# Mutating an antibody Fv against a bacterial dodecin domain-containing protein

The target was a dodecin domain-containing protein from Bacteria: MSVARVTELTSSSKMSFEDAIENGIKRASETLENIEGAWVQDMKVTCKNGKIDEYRVNLKVTFVLR

The starting Fv, with each chain numbered sequentially: VH: QVHLVQSGAEVKKPGASVKVSCKASGYTFLNSTIHWVRQAPGQRLEWMGWIVPRAGVTRYSQKFQDRVTITRDTSASTAYMELSSLRSEDTAVYYCALIRFHTIIFTLDIWGQGTMVTVSS VL: DIVMTQSPDSLAVSLGERATINCKSSQNLFFEDREKNYLAWYQQKPGQPPKLLFYWASTRFSGVPDRFSGSGSGTDFTLTISSLQAEDVAVYYCHQRRYSPLTFGGGTKVEIK

Here is the predicted structure of the unmutated complex.
């Protein structure tokens, strides 16, 4: 029997939403084991001079407890 | 099972526009990035741009930025790529492909079947 | 733009023999913060979309036979088929996604000798 747990975090990138998610997963992996996936809770951008400056995400990260 | 199903082949004249659809079945449309990639006969694959369906945010290759528009309809789980001012060199197979966030692989692992667009006078 | 250069352009190999495909990137694809090479390999058969073989240079995608292996780091990468089979006749592409725009190699056509 396995139990999965979800933790919520935020992350950002100047490059893309994909990169922002990868930053979040990397950060989560520093304290969590067996990360199996991520779910996007929210996506936002910040703007400067009418252009996208940052891509920001709220993530729910799924990992398996032993 | 995740599938991407694209609209059928099209024949266009120079100067026209084409709009190719890409319908995602299965669960992941809003938790993904949809990319458009084309391949002219006998040539390498060429990336055109992406859309993140949840946010509606796009990014285009500089080569196509003036002529390509990528959109989506979230209620239909469908992305669209429209290429305007067609030229004979736009003759290619157009693919949609996706990166699924939940798999954490972050690469194009699911591809549509391709849509042949022929531009001829 | 990042140029992906494959060699050879085409390759004829006898059944059961080793096929080796090289890919060189004009920029370093190793992303130190994530400790990953942002290089993938695709197989494409006529009339079909590309099929993912490897991601992060050497990580096998689900369902890819053991005779395939991916290796390399930084700017130089290799796809190897240890014992070529008839179904391996295809064009193979390397692909980078560390930098935008995403780019693909020119392809290597593998044929039976």
């Amino acid at each position: 029997m396995s139990v999965a747990r979800v933790t919520e975090l935020t992350s950002s990138s100047k490059m893309s939403f994909e990169d922002a998610i990868e930053n979040g997963i990397k950060r989560a992996s520093e304290t969590l084991e067996n990360i199996e996936g991520a779910w996007v809770q929210d996506m936002k951008v910040t703007c400067k001079n009418g252009k996208i400056d940052e891509y920001r995400v709220n993530l729910k990260v799924t990992f398996v407890l032993r | 099972q995740v599938h991407l199903v694209q609209s059928g082949a099209e024949v266009k004249k120079p100067g026209a526009s084409v709009k190719v659809s890409c319908k995602a079945s299965g669960y992941t449309f809003l938790n993904s990035t949809i990319h458009w990639v084309r391949q002219a006969p006998g040539q390498r694959l060429e990336w055109m741009g992406w859309i993140v369906p949840r946010a509606g945010v796009t990014r285009y290759s500089q080569k196509f930025q003036d002529r390509v528009t990528i959109t989506r309809d979230t209620s239909a789980s469908t992305a669209y790529m429209e290429l305007s001012s067609l030229r004979s060199e736009d003759t290619a197979v157009y693919y949609c492909a996706l990166i699924r966030f939940h798999t954490i692989i972050f690469t194009l692992d699911i591809w549509g079947q391709g849509t042949m667009v022929t531009v001829s006078s | 733009d990042i140029v992906m250069t494959q060699s050879p352009d085409s390759l004829a190999v006898s059944l059961g023999e080793r096929a080796t495909i090289n890919c060189k990137s004009s920029q370093n694809l190793f992303f130190e913060d994530r400790e990953k090479n942002y290089l993938a390999w695709y197989q494409q058969k006529p009339g079909q979309p590309p099929k993912l073989l490897f991601y992060w240079a050497s990580t096998r995608f689900s369902g890819v036979p053991d005779r395939f292996s991916g290796s390399g780091s930084g700017t130089d990468f290799t796809l190897t088929i240890s014992s070529l089979q008839a179904e391996d006749v295809a064009v193979y592409y390397c692909h980078q996604r560390r930098y935008s725009p995403l780019t693909f190699g020119g392809g290597t056509k593998v044929e039976i000798k």

Nothing here was measured: the structures were computed, and every statement about binding was inferred from them.

## Variant 1: heavy Y27F and light R34S

Combining heavy Y27F with light R34S gave a large predicted loss, and the starting design remained the template. Heavy Y27, in CDR-H1, had rested against target W39. Light R34, in CDR-L1, had formed salt bridges with D19 and E22 on the target helix, plus hydrogen bonds to N23 and the D19 backbone.

The variant could not be placed reliably on the target, so its contacts were unknown. Phenylalanine keeps the tyrosine ring, whereas serine has neither the reach nor the charge of arginine. That made R34S the likelier cause, although the pair did not separate the two.

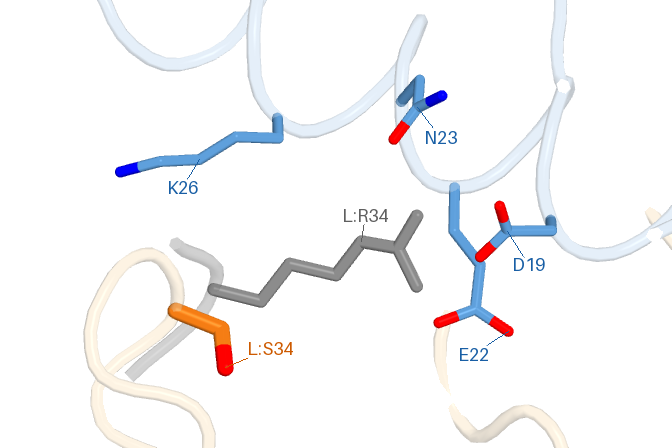
Light R34S near target D19, E22, N23 and K26, with the variant laid onto the template's pose, the old side chain gray, the new one orange and target residues blue. In every panel, a dashed line is a polar contact in that particular model; a bond that most other predictions lack is treated as absent in the text.

## Variant 2: heavy T33S and I99V

With heavy T33S and I99V, the modelled interface improved, and this variant became the template. Both positions faced target E18. In CDR-H1, serine kept the hydrogen bond and close contact that threonine had made with it, while in CDR-H3, valine touched it as isoleucine had. Heavy W50 also picked up a contact with target S16.

Each mutation removed one methyl group and preserved the residue's character. Perhaps the extra room let the antibody settle closer, but the nearly unchanged contacts offered little explanation, and neither mutation could be credited alone.

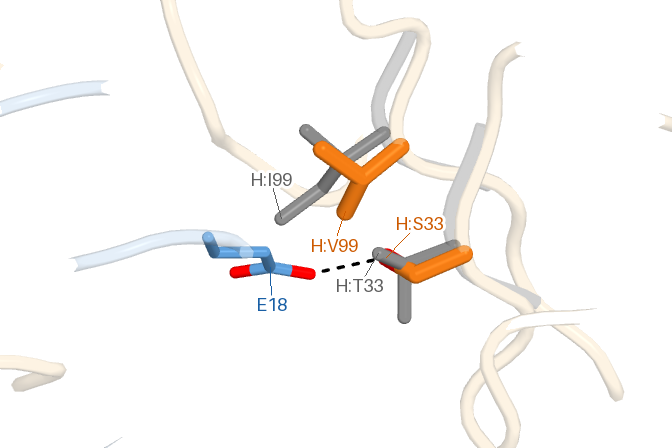
Heavy T33S and I99V beside target E18.

## Variant 3: heavy A55L and F106L

Heavy A55L together with F106L was predicted to boost binding, and both were carried forward. Heavy A55, in CDR-H2, had touched target F17 and M43. Leucine kept those contacts and extended to K44, plausibly covering more of this largely nonpolar patch. In CDR-H3, L106 lay against target I21 and E22 just as phenylalanine had, so an aromatic ring seemed unnecessary there.

Elsewhere, heavy F101 gained a contact with target E18, while heavy S33 stopped pressing against E18 but kept its hydrogen bond. Heavy N31 lost its snug contact with target W39 and its hydrogen bond to the V40 backbone. The gain came despite these losses and belonged to the pair.

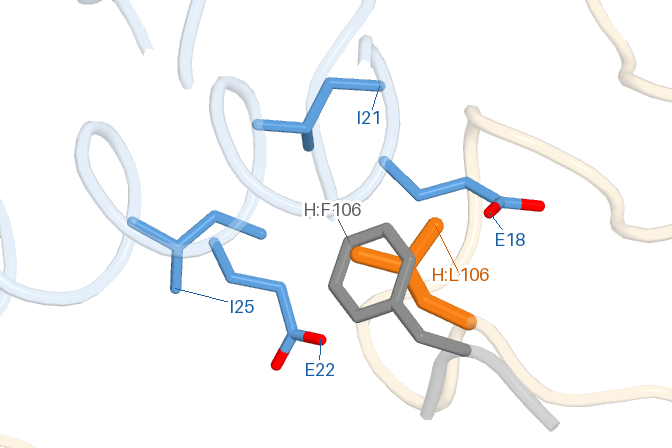
Heavy F106L with target E18, I21, E22 and I25.

## Variant 4: light D33H and R34Y

Predicted binding was reduced by light D33H and R34Y, so neither was kept. Light D33 had hydrogen-bonded to target K26 through its backbone, and histidine preserved that bond. Tyrosine at light 34 lay along target E22, N23 and K26 and hydrogen-bonded to D19, but the salt bridges to D19 and E22 and the hydrogen bond to N23 were gone.

Covering this acidic stretch of helix apparently did not make up for losing the positive charge. Removing the aspartate near target K26 may also have cost some attraction.

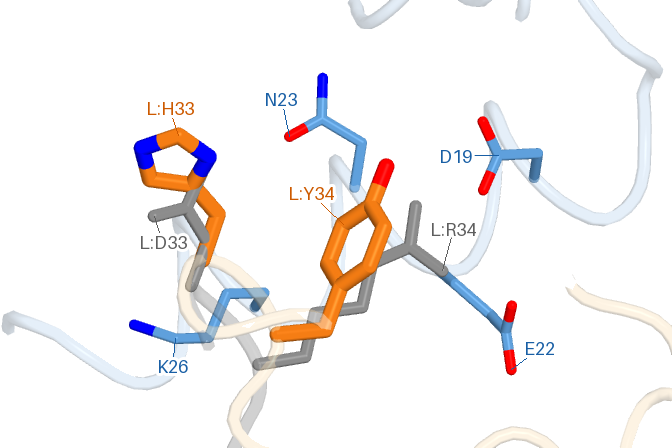
Light R34Y and D33H with target D19, E22, N23 and K26.

## Variant 5: heavy R59I and L106M

The modelled interface deteriorated sharply with heavy R59I and L106M, and the template stood. Heavy R59, in CDR-H2, had donated a hydrogen bond to the backbone of target M15, in the loop before the helix. Heavy L106 had sat against target I21 and E22.

No dependable binding pose emerged. An isoleucine side chain cannot donate a hydrogen bond, while methionine is a fairly mild replacement for leucine. Suspicion therefore fell mainly on R59I, though a poor fit of the more flexible methionine remained possible.

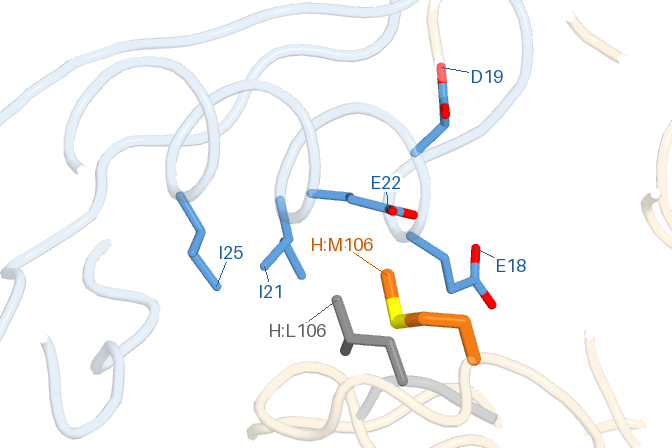
Heavy L106M with target E18, D19, I21, E22 and I25.

## Variant 6: heavy V52D and F101I

Heavy V52D paired with F101I produced a large predicted loss and was discarded. Heavy V52, in CDR-H2, had touched target F17 and M43. Heavy F101, in CDR-H3, had bridged E18 and I21 on the target helix and V40 and M43 on the adjoining strand.

The prediction left the variant's position uncertain, and either mutation could have been responsible. Aspartate would bring a charge against nonpolar side chains, where shedding its water is costly. Isoleucine is hydrophobic but lacks the breadth of a phenyl ring.

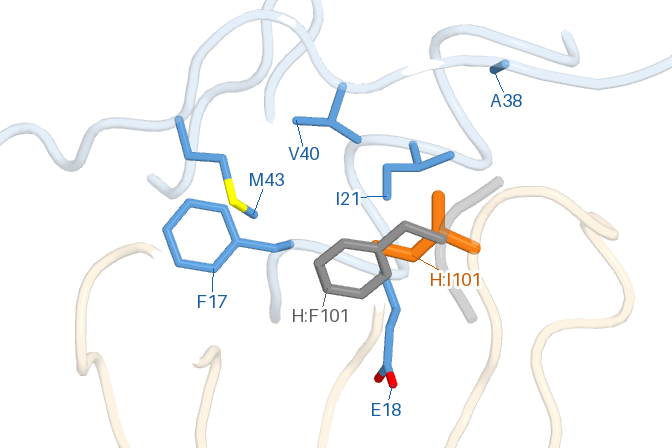
Heavy F101I near target F17, E18, I21, A38, V40 and M43, with the variant laid onto the template's pose.

## Variant 7: heavy L55K

On its own, heavy L55K was predicted to diminish binding greatly, so leucine stayed. It had been in contact with target F17, M43 and K44, whereas the lysine variant had no trustworthy pose.

Lysine would put a positive charge on a mostly hydrophobic patch and close to target K44. Since both alanine and leucine had been accommodated here, charge was a plausible explanation.

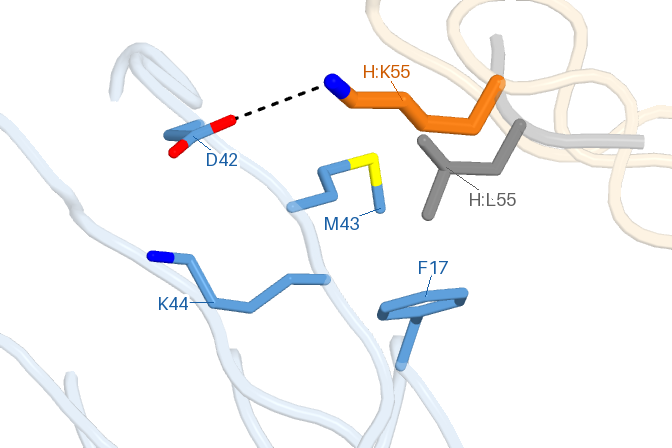
Heavy L55K with target F17, D42, M43 and K44.

## Variant 8: heavy F101N and light Y99I

A large predicted loss followed from heavy F101N and light Y99I, leaving the template as it was. Asparagine at heavy 101 still reached target I21 but gave up E18, V40 and M43. Light Y99, in CDR-L3, had only grazed target M15, and isoleucine made no consistent contact with the target.

The heavy mutation looked more consequential, because a small polar amide could hardly replace a ring spanning helix and strand. This pair alone could not establish that.

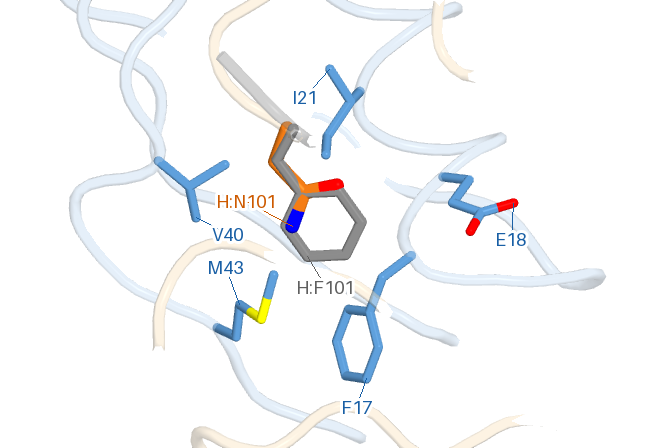
Heavy F101N with target F17, E18, I21, V40 and M43.

## Variant 9: heavy F101D

Predicted binding was greatly reduced by the single mutation heavy F101D, which was not retained. The variant had no reliable placement from which to read contacts.

Aspartate was probably unsuitable on two counts. It was too short and polar to cover target I21, V40 and M43 as the ring had, and it would bring a negative charge near target E18.

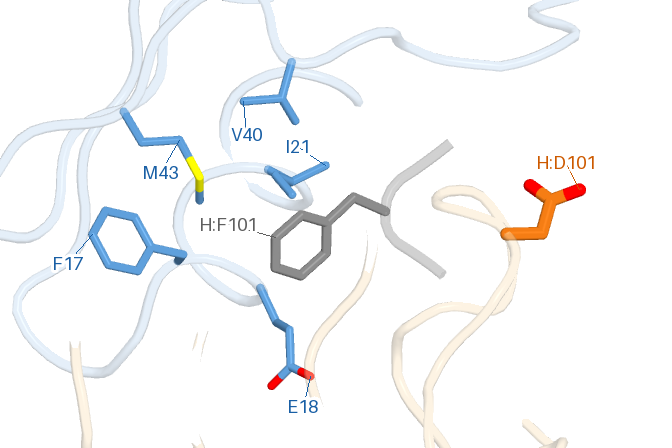
Heavy F101D near target F17, E18, I21, V40 and M43, with the variant laid onto the template's pose.

## Variant 10: heavy F101N

When heavy F101N was tried alone, the modelled interface deteriorated severely, and the template kept its phenylalanine. As in variant 8, asparagine touched target I21 while the contacts with E18, V40 and M43 disappeared.

F101N was thus sufficient for a large predicted loss without light Y99I. Because asparagine is neutral, repulsion could not be the whole story at this position. The loss of a broad nonpolar surface fitted both the aspartate and asparagine results.

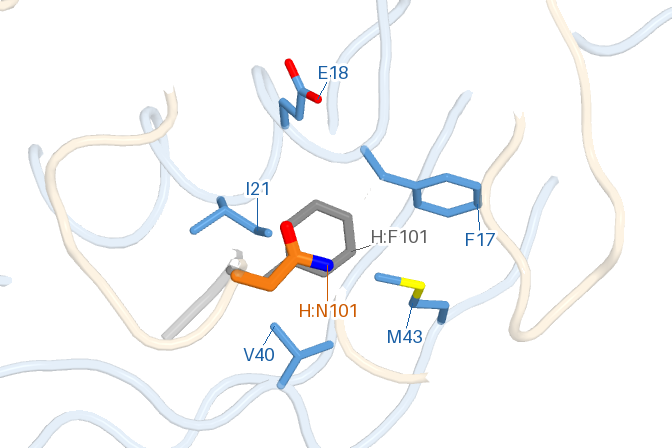
The single mutation heavy F101N with target F17, E18, I21, V40 and M43.

## Variant 11: heavy V99R and F101L

Heavy V99R with F101L was predicted to diminish binding substantially, and both were dropped. Arginine kept valine's contact with target E18 and added a salt bridge to it. Leucine at heavy 101 still touched target E18, I21 and M43 but no longer reached V40.

A new salt bridge did not guarantee a better design. The smaller leucine may have left a gap near the strand, or arginine may have crowded a site that had accommodated valine and isoleucine. The two effects could not be separated.

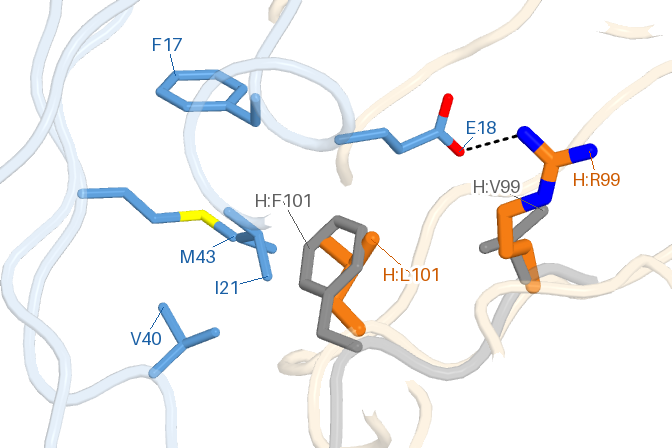
Heavy F101L and V99R with target F17, E18, I21, V40 and M43.

## Variant 12: light R97E

The charge reversal light R97E caused a large predicted loss, so the template was unchanged. Light R97, in CDR-L3, had formed a salt bridge with target E22, and the glutamate variant could not be positioned with confidence.

The likely reason was that attraction had turned into repulsion beside an already acidic helix. This argued against a negative charge here, without showing how a neutral residue would fare.

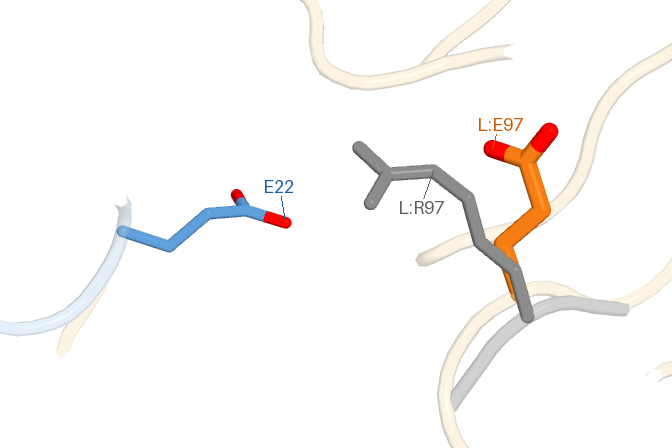
Light R97E near target E22, with the variant laid onto the template's pose.

## Variant 13: heavy N31Q

Heavy N31Q brought a predicted gain and became the template. Since variant 3, the asparagine had only brushed target W39 and V40. Glutamine lay against both and restored the hydrogen bond to the V40 backbone. Heavy R54 also gained a salt bridge with target D42, while heavy F101 lost its contact with E18.

Glutamine carries the same amide on a side chain one methylene longer. That reach probably let it meet the target strand again, and as the only mutation it could be credited with the gain.

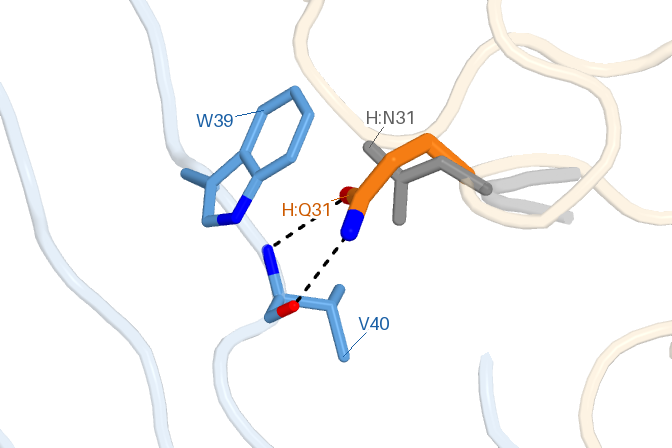
Heavy N31Q with target W39 and V40.

## Variant 14: light R34S and F61A

With light R34S and F61A, predicted binding was sharply reduced, and neither was carried forward. Serine lost the arginine's interactions with target D19, E22 and N23, keeping only a faint contact with K26. Light 61, in CDR-L2, had no consistent target contact as either phenylalanine or alanine.

Other positions changed too. Light Y38 lost its hydrogen bond to target E22, heavy I104 its contact with I25, and heavy H102 its backbone hydrogen bond to A38, although heavy F101 regained E18. Losing the arginine may have loosened the wider interface, but an indirect effect of F61A could not be excluded.

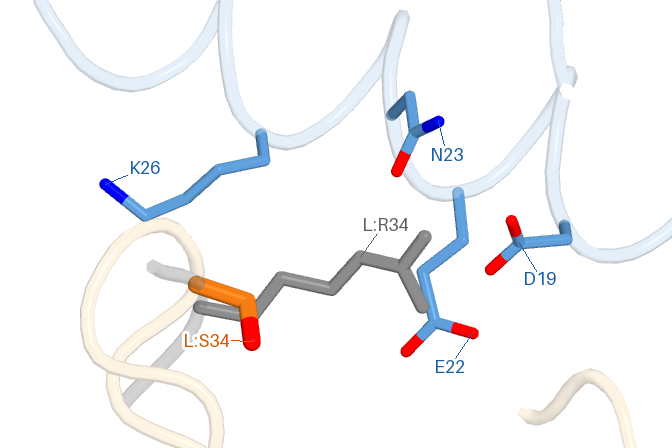
Light R34S with target D19, E22, N23 and K26.

## Variant 15: light F31N and R34S

Light F31N combined with R34S gave a predicted loss, and the template was retained. Light F31, in CDR-L1, had made no regular contact, but asparagine hydrogen-bonded to target D19. Serine at light 34 touched only target E22.

Around them, light E35 gained close contact and a salt bridge with target K26, and light Y38 switched its hydrogen bond from E22 to D19. Light D33 lost its backbone bond to K26, and heavy L55 lost its contact with target K44. The new polar interactions may have softened the loss compared with variant 14, but apparently did not replace the arginine.

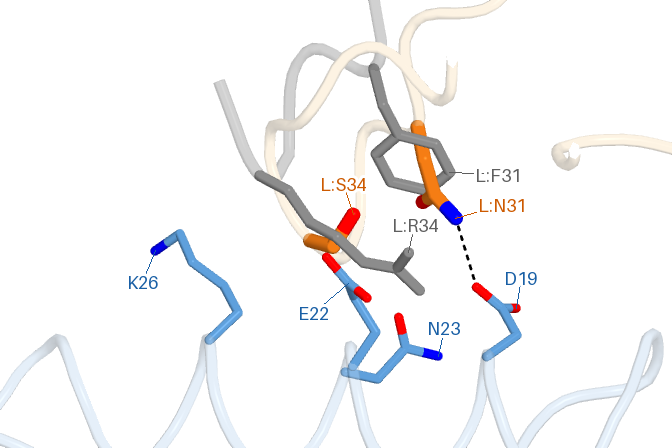
Light R34S and F31N with target D19, E22, N23 and K26.

## The best design and what the target favored

Variant 13 was the best overall, carrying heavy N31Q, T33S, A55L, I99V and F106L with an unchanged light chain. Its modelled interface was confident, and its predicted binding was greatly improved over the start.

Its sequence was: VH: QVHLVQSGAEVKKPGASVKVSCKASGYTFLQSSIHWVRQAPGQRLEWMGWIVPRLGVTRYSQKFQDRVTITRDTSASTAYMELSSLRSEDTAVYYCALVRFHTIILTLDIWGQGTMVTVSS VL: DIVMTQSPDSLAVSLGERATINCKSSQNLFFEDREKNYLAWYQQKPGQPPKLLFYWASTRFSGVPDRFSGSGSGTDFTLTISSLQAEDVAVYYCHQRRYSPLTFGGGTKVEIK

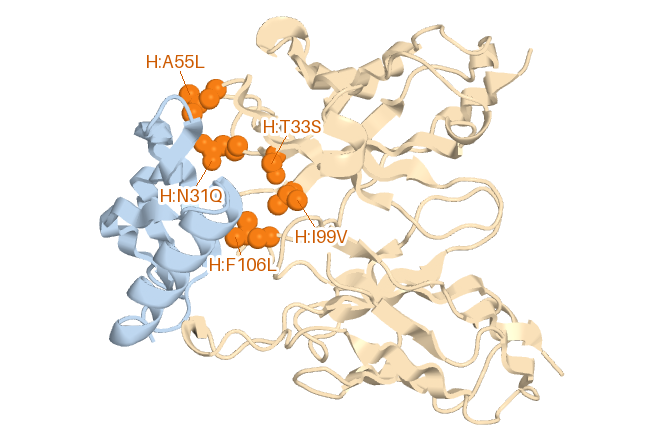
The whole final complex, with the target pale blue, the binder pale orange and the side chains that differ from the start as orange spheres.

The predictions favored hydrophobic coverage where the target's helix met its strand. Heavy F101 spanned target I21, V40 and M43, and every variant replacing that ring fared far worse, although only asparagine and aspartate were tested alone. Heavy V52, L55 and V57 covered target F17, while heavy I104 and L106 met I25 and I21.

On the acidic face of the helix, the predictions favored positive charges and hydrogen-bond donors. Light R34 paired with target D19 and E22, and light R97 and Y38 also engaged E22. Every variant lacking R34 lost ground, though each carried a second mutation. Target E18 was served by heavy S33 and H35, with a compact valine at heavy 99.

Around the edges, the best model used polar side chains long enough to reach the target backbone: heavy Q31 to V40, R54 to V40 and Q41, and R59 to M15. The predicted gains came from size adjustments that kept a position's polar or nonpolar character. The changes to avoid, by these predictions, were adding charge on the hydrophobic patch, shrinking heavy F101, and removing or reversing the positive charges facing target D19 and E22.